A minibinder for a probable phosphoglycerate mutase from Desulfonatronum

How does a small protein hold a surface made of an exposed strand and a winding loop? On this probable phosphoglycerate mutase from Desulfonatronum, greasy side chains lie among charged ones, and backbone groups that could bond to a partner can just as well bond to water. All the structures and binding effects we will discuss come from calculation, not experiment.

Here is the target: MTQRTYFSLMRHAPTDWNKEKRIQGQIQTGIAPESRQTCLRWGEVLLEHQARWGEPGPMTRIVSSDLDRAVQTANLVNRALKLPLDKDAGLREQDWGQWSGRRIRDLRAEEGEEVRKQEALGWKFAPPGGESRVDVRGRAWRSLQRLAGEHPGEHILIVTHLGVLKCVMYSLLKMRFLPEEGDPLLPNAVHGLVLVGGENSSPSVENSRQCEYAMNGNERDGFNGRYRLQILALNQDVLGG

And here is the 65-residue starting binder: MVIKLPKELNYKGYRFYLFPSREKGKPYIIIFYRRKDKDLTIFKKVPESEVKDEEELIKILEKLI

This is the structural model for those sequences.
């Protein structure tokens, strides 16, 4: 029997550094004080509207990045949803290395040529001392596969970061992650995915094949020979601004 | 609308991916495709109301290529 596990991906609520256009990366920041009420409202909206884009049915679980801003968002959203909530480090924002903490405007003014050179690399974009977009895509993909294996058939709300959303969605859209392609993702939209495949497995039957694919699989386009991640709906603008 | 989304199709040598989208409360279809002469993905948003059936969809795809 082919399993279908559903994901709804959303970004954490705004932080003060978002308002300052300052690169956070994996620096711990919390949501802005005014974002608390935004998160509570998002929870109510998600409870009311979660099944609007198709077949997933009600959300059954929340998994967030383990960075504070994502955990805070998930906890507040969960006051309305009242679901089991877990954290996953594989859903963290891209590590921006030496560029972390910089205002984007200052970075472009001071290192603009290096920034443009990196942007032209697309998936190989990697701030000095940080992760590449390939790295982020790989760990996010592994997290989604693991969650589908642990929670087959469920509809999981993922609270993560803009960089992770782009890495997952652009991979599935076959984008090169180049500036001239533009950004098709709306801010604060929810994106629906389904992971199709896998089979009922005993550790002895599946242990070498399925686990090896998941552990060795760096599928660039979000595809692991036995599993296929697909977009169900894009830019579900249900949370509001 | 009788078109089931999401949808993938090949038309005149291009591969198109169509997804349901919602912007400012209104339903859209977002269409992704890759030009064969350039290795870049292009996307266009079309109000759902403009794509009532497959015939109207094909007319839209024709204008994109």
């Amino acid at each position: 029997m082919t399993q279908r596990t559903y994901f709804s991906l959303m970004r954490h609520a705004p932080t003060d550094w978002n308002k300052e256009k300052r690169i956070q990366g994996q620096i711990q920041t919390g949501i802005a004080p005014e974002s608390r009420q935004t998160c509570l409202r998002w929870g109510e909206v998600l409870l009311e509207h979660q099944a609007r884009w198709g077949e997933p049915g009600p959300m059954t679980r929340i998994v967030s990045s383990d960075l504070d801003r994502a955990v805070q968002t998930a906890n507040l959203v969960n006051r309305a949803l009242k679901l089991p909530l877990d954290k996953d480090a594989g859903l963290r924002e891209q590590d921006w290395g030496q560029w972390s903490g910089r205002r984007i405007r200052d970075l472009r003014a001071e290192e603009g040529e290096e920034v443009r050179k990196q942007e032209a690399l697309g998936w190989k974009f990697a701030p000095p001392g940080g992760e590449s977009r390939v790295d982020v895509r790989g760990r996010a993909w592994r997290s989604l596969q693991r969650l589908a294996g642990e929670h087959p058939g469920e509809h999981i709300l993922i609270v993560t970061h803009l960089g992770v959303l782009k890495c997952v969605m652009y991979s599935l859209l076959k984008m090169r992650f180049l500036p001239e392609e533009g950004d098709p993702l709306l801010p604060n939209a929810v994106h629906g995915l389904v992971l199709v495949g896998g089979e009922n497995s005993s550790p002895s039957v599946e242990n070498s094949r399925q686990c090896e694919y998941a552990m060795n699989g760096n599928e660039r386009d979000g595809f692991n020979g036995r599993y296929r991640l697909q977009i169900l709906a894009l830019n579900q603008d249900v949370l509001g601004g | 609308m009788v078109i089931k989304l999401p949808k993938e199709l090949n038309y005149k040598g291009y591969r198109f991916y169509l997804f349901p989208s919602r912007e400012k409360g209104k339903p859209y279809i977002i269409i992704f495709y890759r030009r064969k002469d350039k290795d870049l993905t292009i996307f266009k948003k079309v109000p759902e109301s403009e794509v009532k059936d497959e015939e109207e969809l094909i007319k839209i795809l024709e204008k994109l290529i």

The binder presents a sheet. Its second strand runs along the target's Leu232 to Asn235, while its fourth follows the target's loop from Lys174 to Pro184. Each variant is compared with the parent, the best design up to that point. Changed residues always belong to the binder; Arg52 and everything numbered above 170 belong to the target.

We begin with Arg22Tyr + Ile30Leu + Leu40Ser. Arg22, in the second strand, pairs its backbone with Asn235; Ile30, in the third, rests on Leu234; Leu40, in the fourth, lies against Glu180 and Glu181. The variant is predicted to diminish binding sharply. Leu30 still meets Leu234, but Tyr22 only grazes the target and Ser40 turns to Arg176. Weakened strand pairing may be the cost.

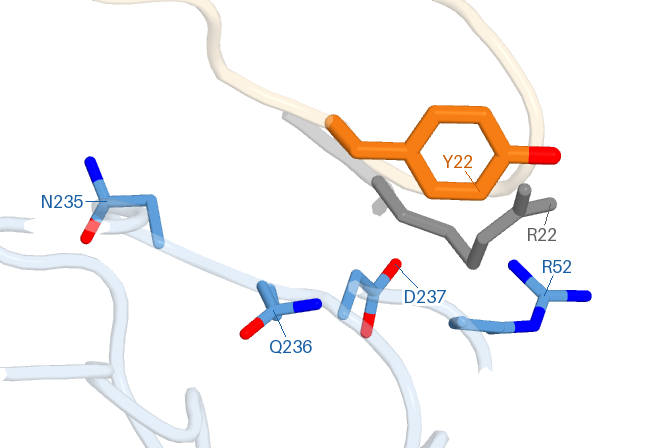
Arg22Tyr near Arg52 and Asn235 to Asp237, with the old side chain gray, the new one orange and target residues blue. Only one of the repeated predictions is pictured each time, with dashes for its possible hydrogen bonds; some don't hold up in repeat predictions, and the text doesn't count them.

Now take Glu23Val + Leu40His + Lys45Leu. Glu23 leans on Leu186, which Lys45 just brushes, and Leu40 covers the glutamates. Predicted binding falls steeply. No reliable bound arrangement emerges, so we cannot trace the cause.

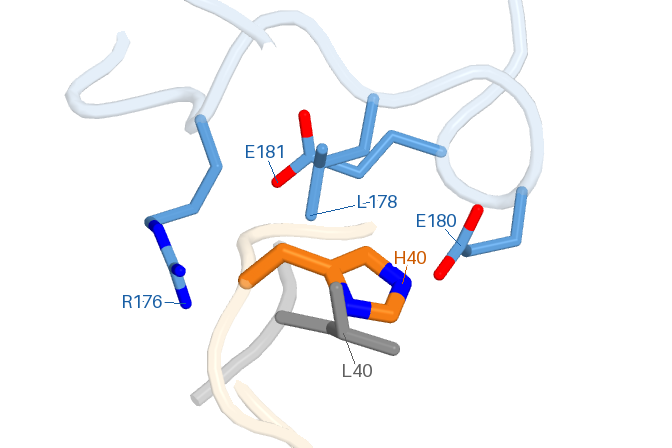
Leu40His, overlaid on the parent's pose, near Arg176, Leu178, Glu180 and Glu181.

In Lys24Gln + Leu40Thr + Phe43Leu, Leu40 changes alongside loop residue Lys24, whose backbone bonds to Asp237, and Phe43, which lies across Gly182, Asp183 and Pro184. This is predicted to diminish binding greatly. The binder's placement becomes uncertain, perhaps because smaller side chains cover the target's loop poorly.

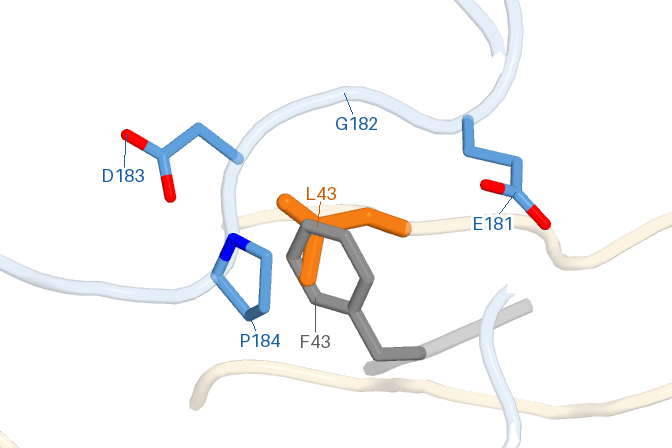
Phe43Leu beside Glu181 to Pro184.

Next is Phe19Tyr + Arg22Phe + Lys45Arg. Phe19 sits on Leu173, Ile231 and Leu234, Arg22 pairs with Asn235, and Lys45 skims Leu186. The combination is predicted to boost binding and becomes the parent. Tyr19 keeps the same partners. Phe22 nestles against Arg52, Gln236 and Val238, its backbone now pairing with Asp237 as well, and Arg45 donates a hydrogen bond to Pro184's backbone. Ser21 and Lys24 lose hydrogen bonds, but longer strand pairing and the removal of a positive charge near Arg52 plausibly outweigh that.

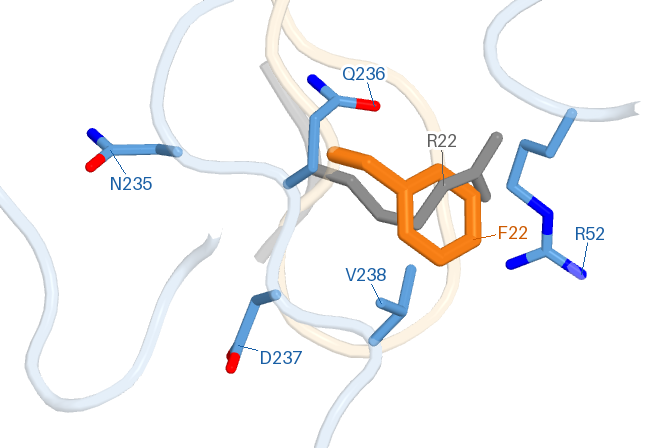
Arg22Phe with Arg52 and Asn235 to Val238.

From here we try Ser21Asp + Phe22Leu + Phe32Ile. Ser21 touches Leu234, Phe22 holds its new site, and Phe32, in the third strand, spans Leu173, Pro184 and Leu234. A large predicted loss follows. There is no trustworthy pose, though removing rings while putting a charge beside a leucine could well be costly.

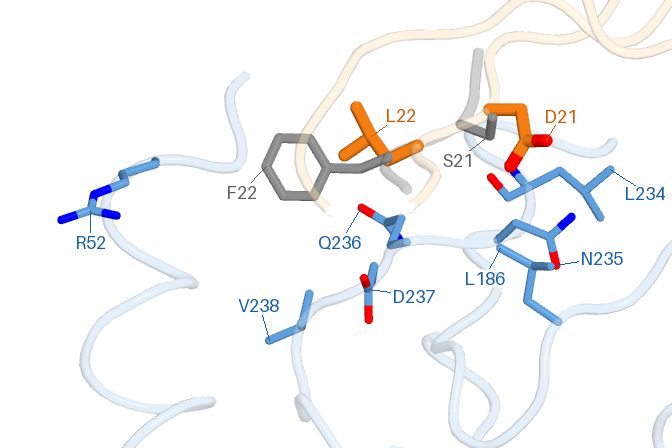
Phe22Leu and Ser21Asp near Arg52, Leu186 and Leu234 to Val238.

Consider Lys7Arg + Ile30Thr + Lys38Asp. Lys7, in the first strand, has no lasting partner, Ile30 rests on Leu234, and loop residue Lys38 hardly reaches Arg176. The calculation predicts a boost to binding, and all three changes pass into the parent. Arg7 stays free, Thr30 keeps Leu234, and Asp38's backbone bonds to Arg176. An acid probably suits that arginine's neighborhood better than a lysine, though no change is tested alone.

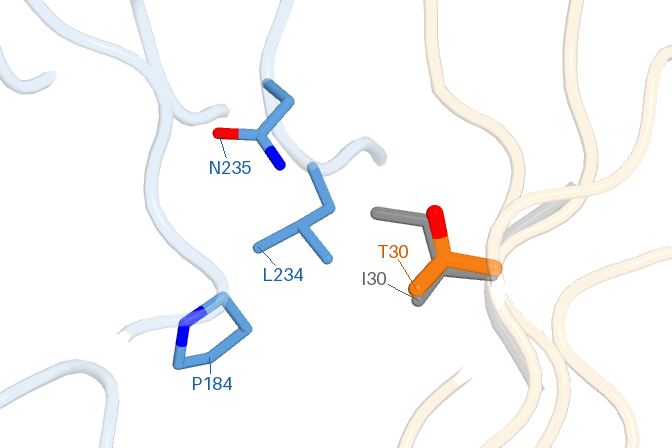
Ile30Thr near Pro184, Leu234 and Asn235.

Arg35Pro + Phe43His + Val51Ala alters two residues without steady target contacts, along with the ring covering Gly182 to Pro184. Binding is predicted to diminish severely. His43 retains Pro184 and bonds to Glu181's backbone, but leaves Gly182 and Asp183. The polar bond may be poor payment for lost packing, and proline could also strain the third strand.

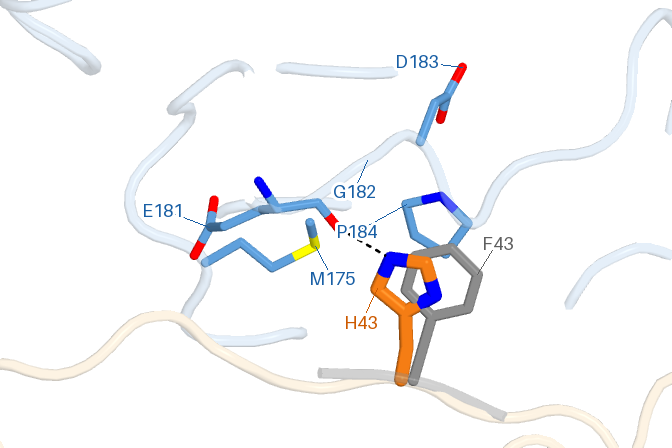
Phe43His with Met175 and Glu181 to Pro184.

With Phe32Ile + Phe43His + Glu62Asp, both rings touching Pro184 change, as does a helix residue off the interface. The predicted result is far weaker binding. His43 behaves as before, Ile32 reaches only Leu173, and Arg45 loses its bond to Pro184. The nonpolar center of the interface seems underfilled.

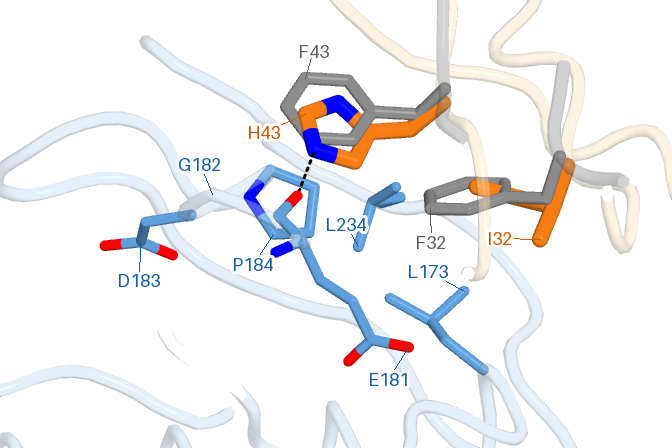
Phe43His and Phe32Ile among Leu173, Glu181 to Pro184, and Leu234.

What about Phe22Ser + Glu23Leu + Phe32Ile? These positions contact the Arg52 site, Leu186 and the patch around Leu173, respectively. Together the changes are predicted to diminish binding heavily. Ser22 still bonds to Asn235 and Asp237 but loses the ring's packing, Leu23 makes only glancing contact, and Ile32 keeps just Leu173. Hydrogen bonds apparently cannot replace the buried surface.

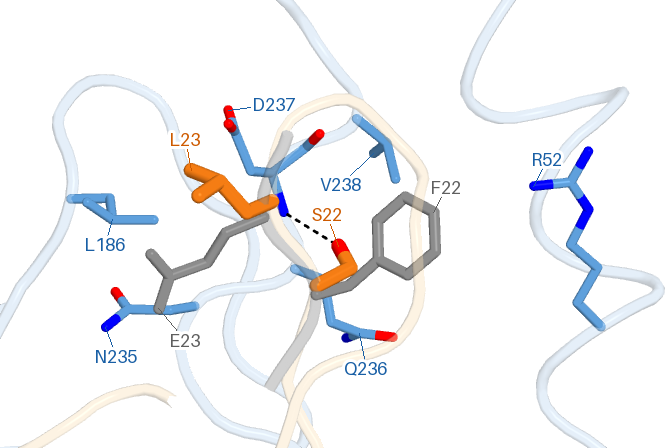
Phe22Ser and Glu23Leu near Arg52, Leu186 and Asn235 to Val238.

We turn to Pro20Ser + Arg34Met + Arg45Trp. Pro20 touches Ala233 and pairs with Leu234, while the arginines bond to the backbones of Lys174 and Pro184. This variant is predicted to diminish binding, though less drastically than the earlier losses. Ser20 keeps the pairing and adds a bond to Gln236, Met34 loses contact, and Trp45 settles on Leu186. Those gains may partly offset the missing arginine bonds.

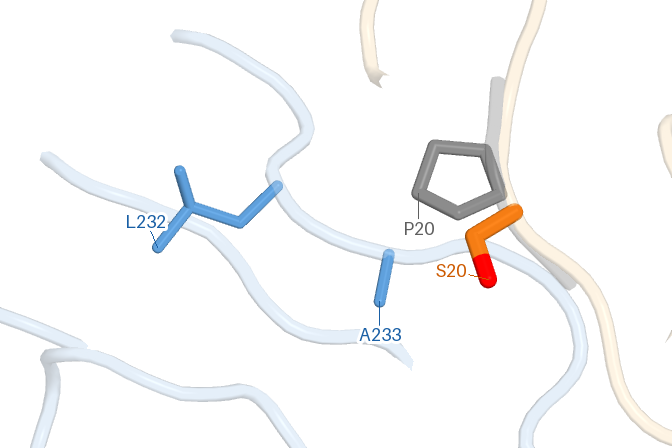
Pro20Ser beside Leu232 and Ala233.

Pro20Met + Phe32Leu + Thr41Asn changes the proline on Ala233, the central ring, and a fourth-strand threonine that touches Met175 and bonds to Lys174 and Glu181. Modelled binding drops a long way. No dependable pose is found, possibly because both the strand and the loop lose support.

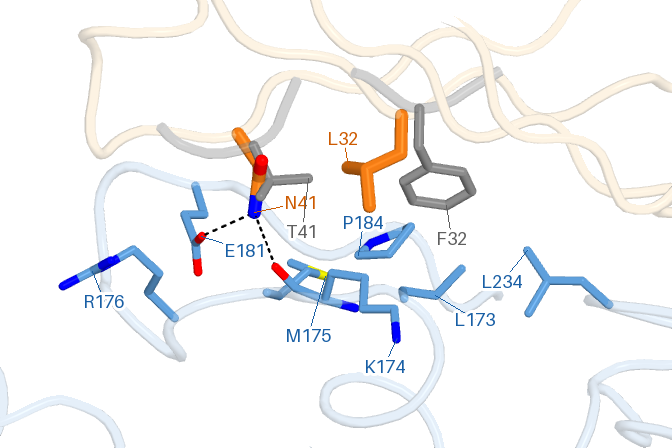
Thr41Asn and Phe32Leu with Leu173 to Arg176, Glu181, Pro184 and Leu234.

Now Phe22Tyr + Asp38Lys + Asp39Gly. Phe22 meets Arg52, Gln236 and Val238, and both aspartates bond to Arg176 through their backbones. The prediction is greatly diminished binding. Tyr22 keeps its strand pairing but packs only against Gln236; Lys38 keeps its bond, and Gly39 all but lets go. The hydroxyl may fit poorly, and Arg176 loses favorable charges nearby.

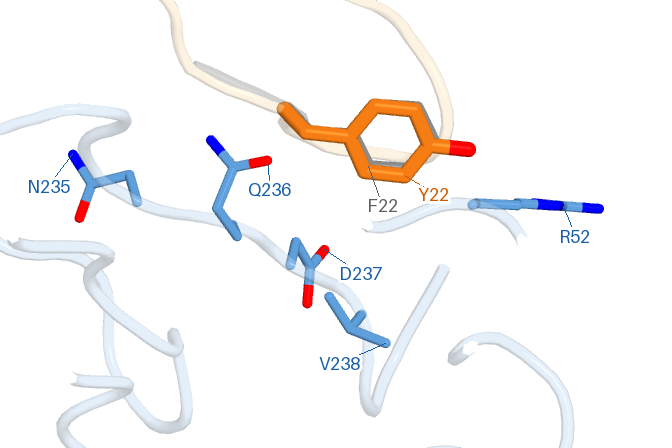
Phe22Tyr near Arg52 and Asn235 to Val238.

In Pro6Ser + Tyr19Asn + Leu40Phe, the old residues cover Leu232, the Leu173 and Ile231 pair, and the glutamates, respectively. Predicted binding suffers badly. The binder shifts: Ser6 disengages, Asn19 bonds to Leu234 and Asn235, Phe40 moves to Arg176, and Pro20's strand pairing breaks. The nonpolar contacts may have been keeping the sheet aligned.

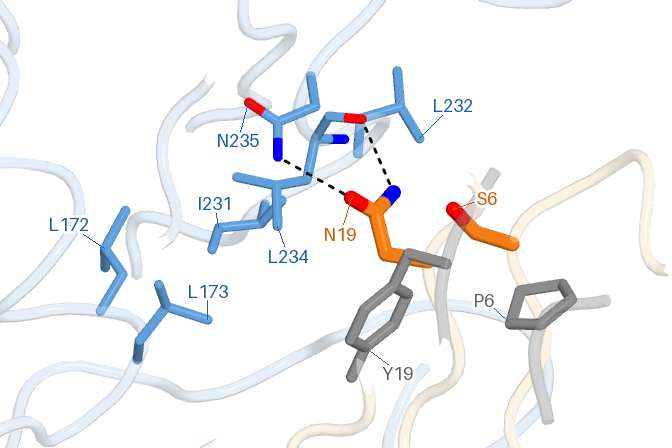
Tyr19Asn and Pro6Ser near Leu172, Leu173, Ile231, Leu232, Leu234 and Asn235.

Take Tyr17Asn + Pro27Glu + Asp39Gly. Tyr17, in the second strand, lies against Lys174, Pro27 has no steady partner, and Asp39 bonds to Arg176. These changes are predicted to diminish binding markedly. Asn17 loses contact, although Gly39 keeps its backbone bond and Glu27 forms a salt bridge with Arg52. An exposed ion pair may be worth less than the ring and acid given up.

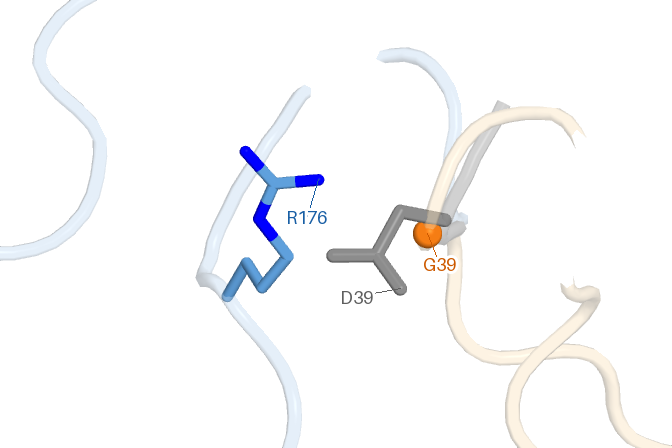
Asp39Gly beside Arg176.

Tyr19Phe + Phe22Tyr + Arg34Glu moves a hydroxyl from the ring on Leu173 and Ile231 to the ring by Arg52, and replaces an arginine that bonds to Lys174 but sits near the like-charged Arg176. A steep decline in binding is predicted. Phe19 keeps its partners, Tyr22 loses Arg52, Val238 and the Asp237 pairing, and Glu34 finds no partner. Relieving the repulsion seems not to cover these losses.

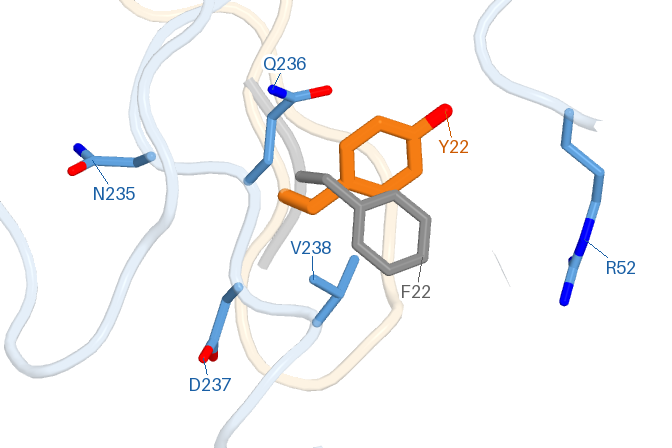
Phe22Tyr with Arg52 and Asn235 to Val238.

Then there is Tyr17Phe + Phe43Pro + Arg45Leu, where Tyr17 touches Lys174 and the other two hold the loop at Pro184. Computed binding is much diminished. The complex has no convincing arrangement; proline, lacking both an aromatic ring and a backbone NH, may disrupt the fourth strand.

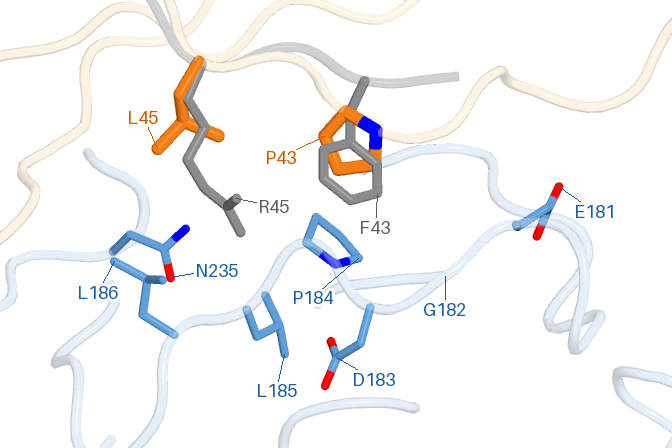
Phe43Pro and Arg45Leu, overlaid on the parent's pose, near Glu181 to Leu186 and Asn235.

Pro6Lys + Phe22Ala + Phe43Ile replaces the proline on Leu232 and the rings by Arg52 and Pro184. This is predicted to diminish binding strongly. The binder finds no settled position, plausibly because separate packing sites weaken at once.

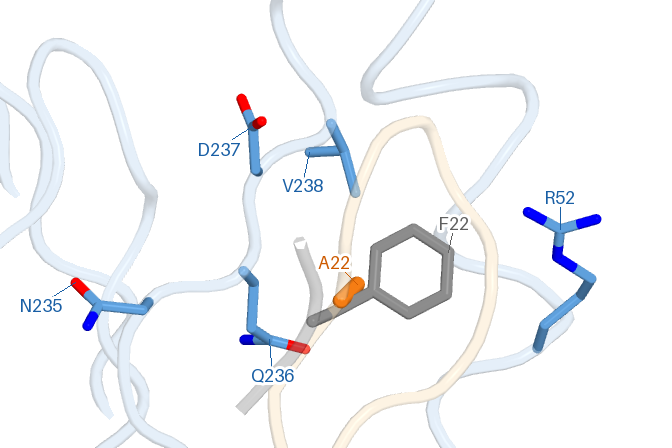
Phe22Ala near Arg52 and Asn235 to Val238.

In Arg7Ala + Phe32Val + Arg45Lys, Arg7 has no steady contact, Phe32 bridges Leu173, Pro184 and Leu234, and Arg45 bonds to Pro184. The expected loss of binding is large. Ala7 stays free, Val32 scarcely reaches Leu173, and Lys45 disengages. Phe43 picks up Leu173 and Met175, but valine appears too short for the central space.

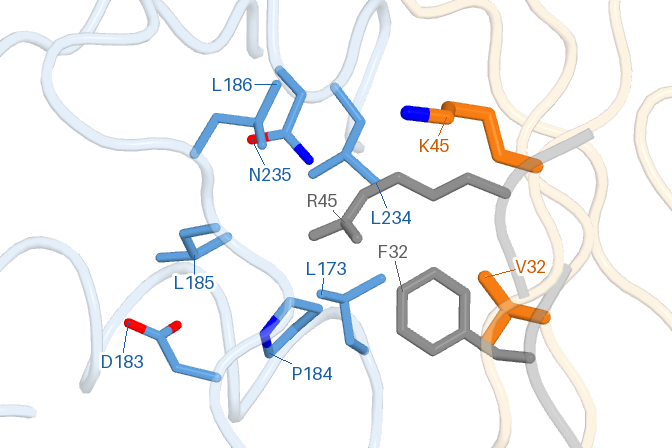
Phe32Val and Arg45Lys among Leu173, Asp183 to Leu186, Leu234 and Asn235.

The best design overall carries Lys7Arg + Phe19Tyr + Arg22Phe + Ile30Thr + Lys38Asp + Lys45Arg. It has a confidently modelled interface and is predicted to bind far better than the start.

Its sequence is: MVIKLPRELNYKGYRFYLYPSFEKGKPYITIFYRRKDDDLTIFKRVPESEVKDEEELIKILEKLI

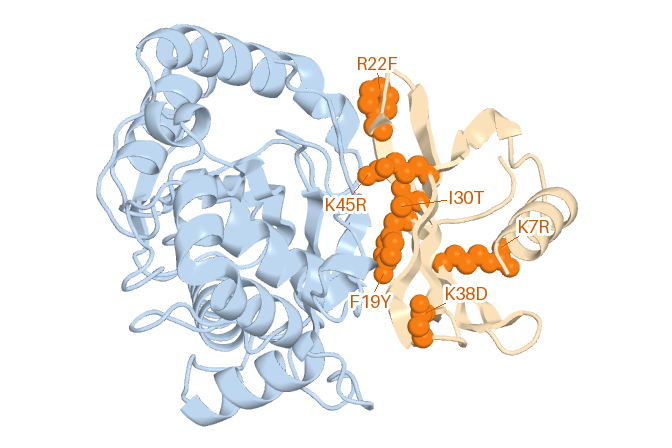
The final complex, with the target pale blue, the binder pale orange and side chains that differ from the start as orange spheres.

So what does this target want? Because changes came in groups, the lessons for single positions are inferences. The predictions favor a binder strand paired with the target's Leu234, Asn235 and Asp237, backed by aromatic rings: Tyr19 on Leu173 and Ile231, Phe22 by Arg52 and Val238, Phe32 between Leu173, Pro184 and Leu234, and Phe43 across Gly182 to Pro184. Pro6, Tyr17 and Leu40 supply packing at the edges. Along the target's loop, the predictions favor Arg34, Thr41 and Arg45 bonding to backbone groups, and acids at binder positions 38 and 39 near Arg176.

They argue against shrinking the rings, putting tyrosine at position 22, or placing proline at positions 35 and 43 within the strands. On this surface, variants that trade packing for a new hydrogen bond or salt bridge are generally predicted to diminish binding.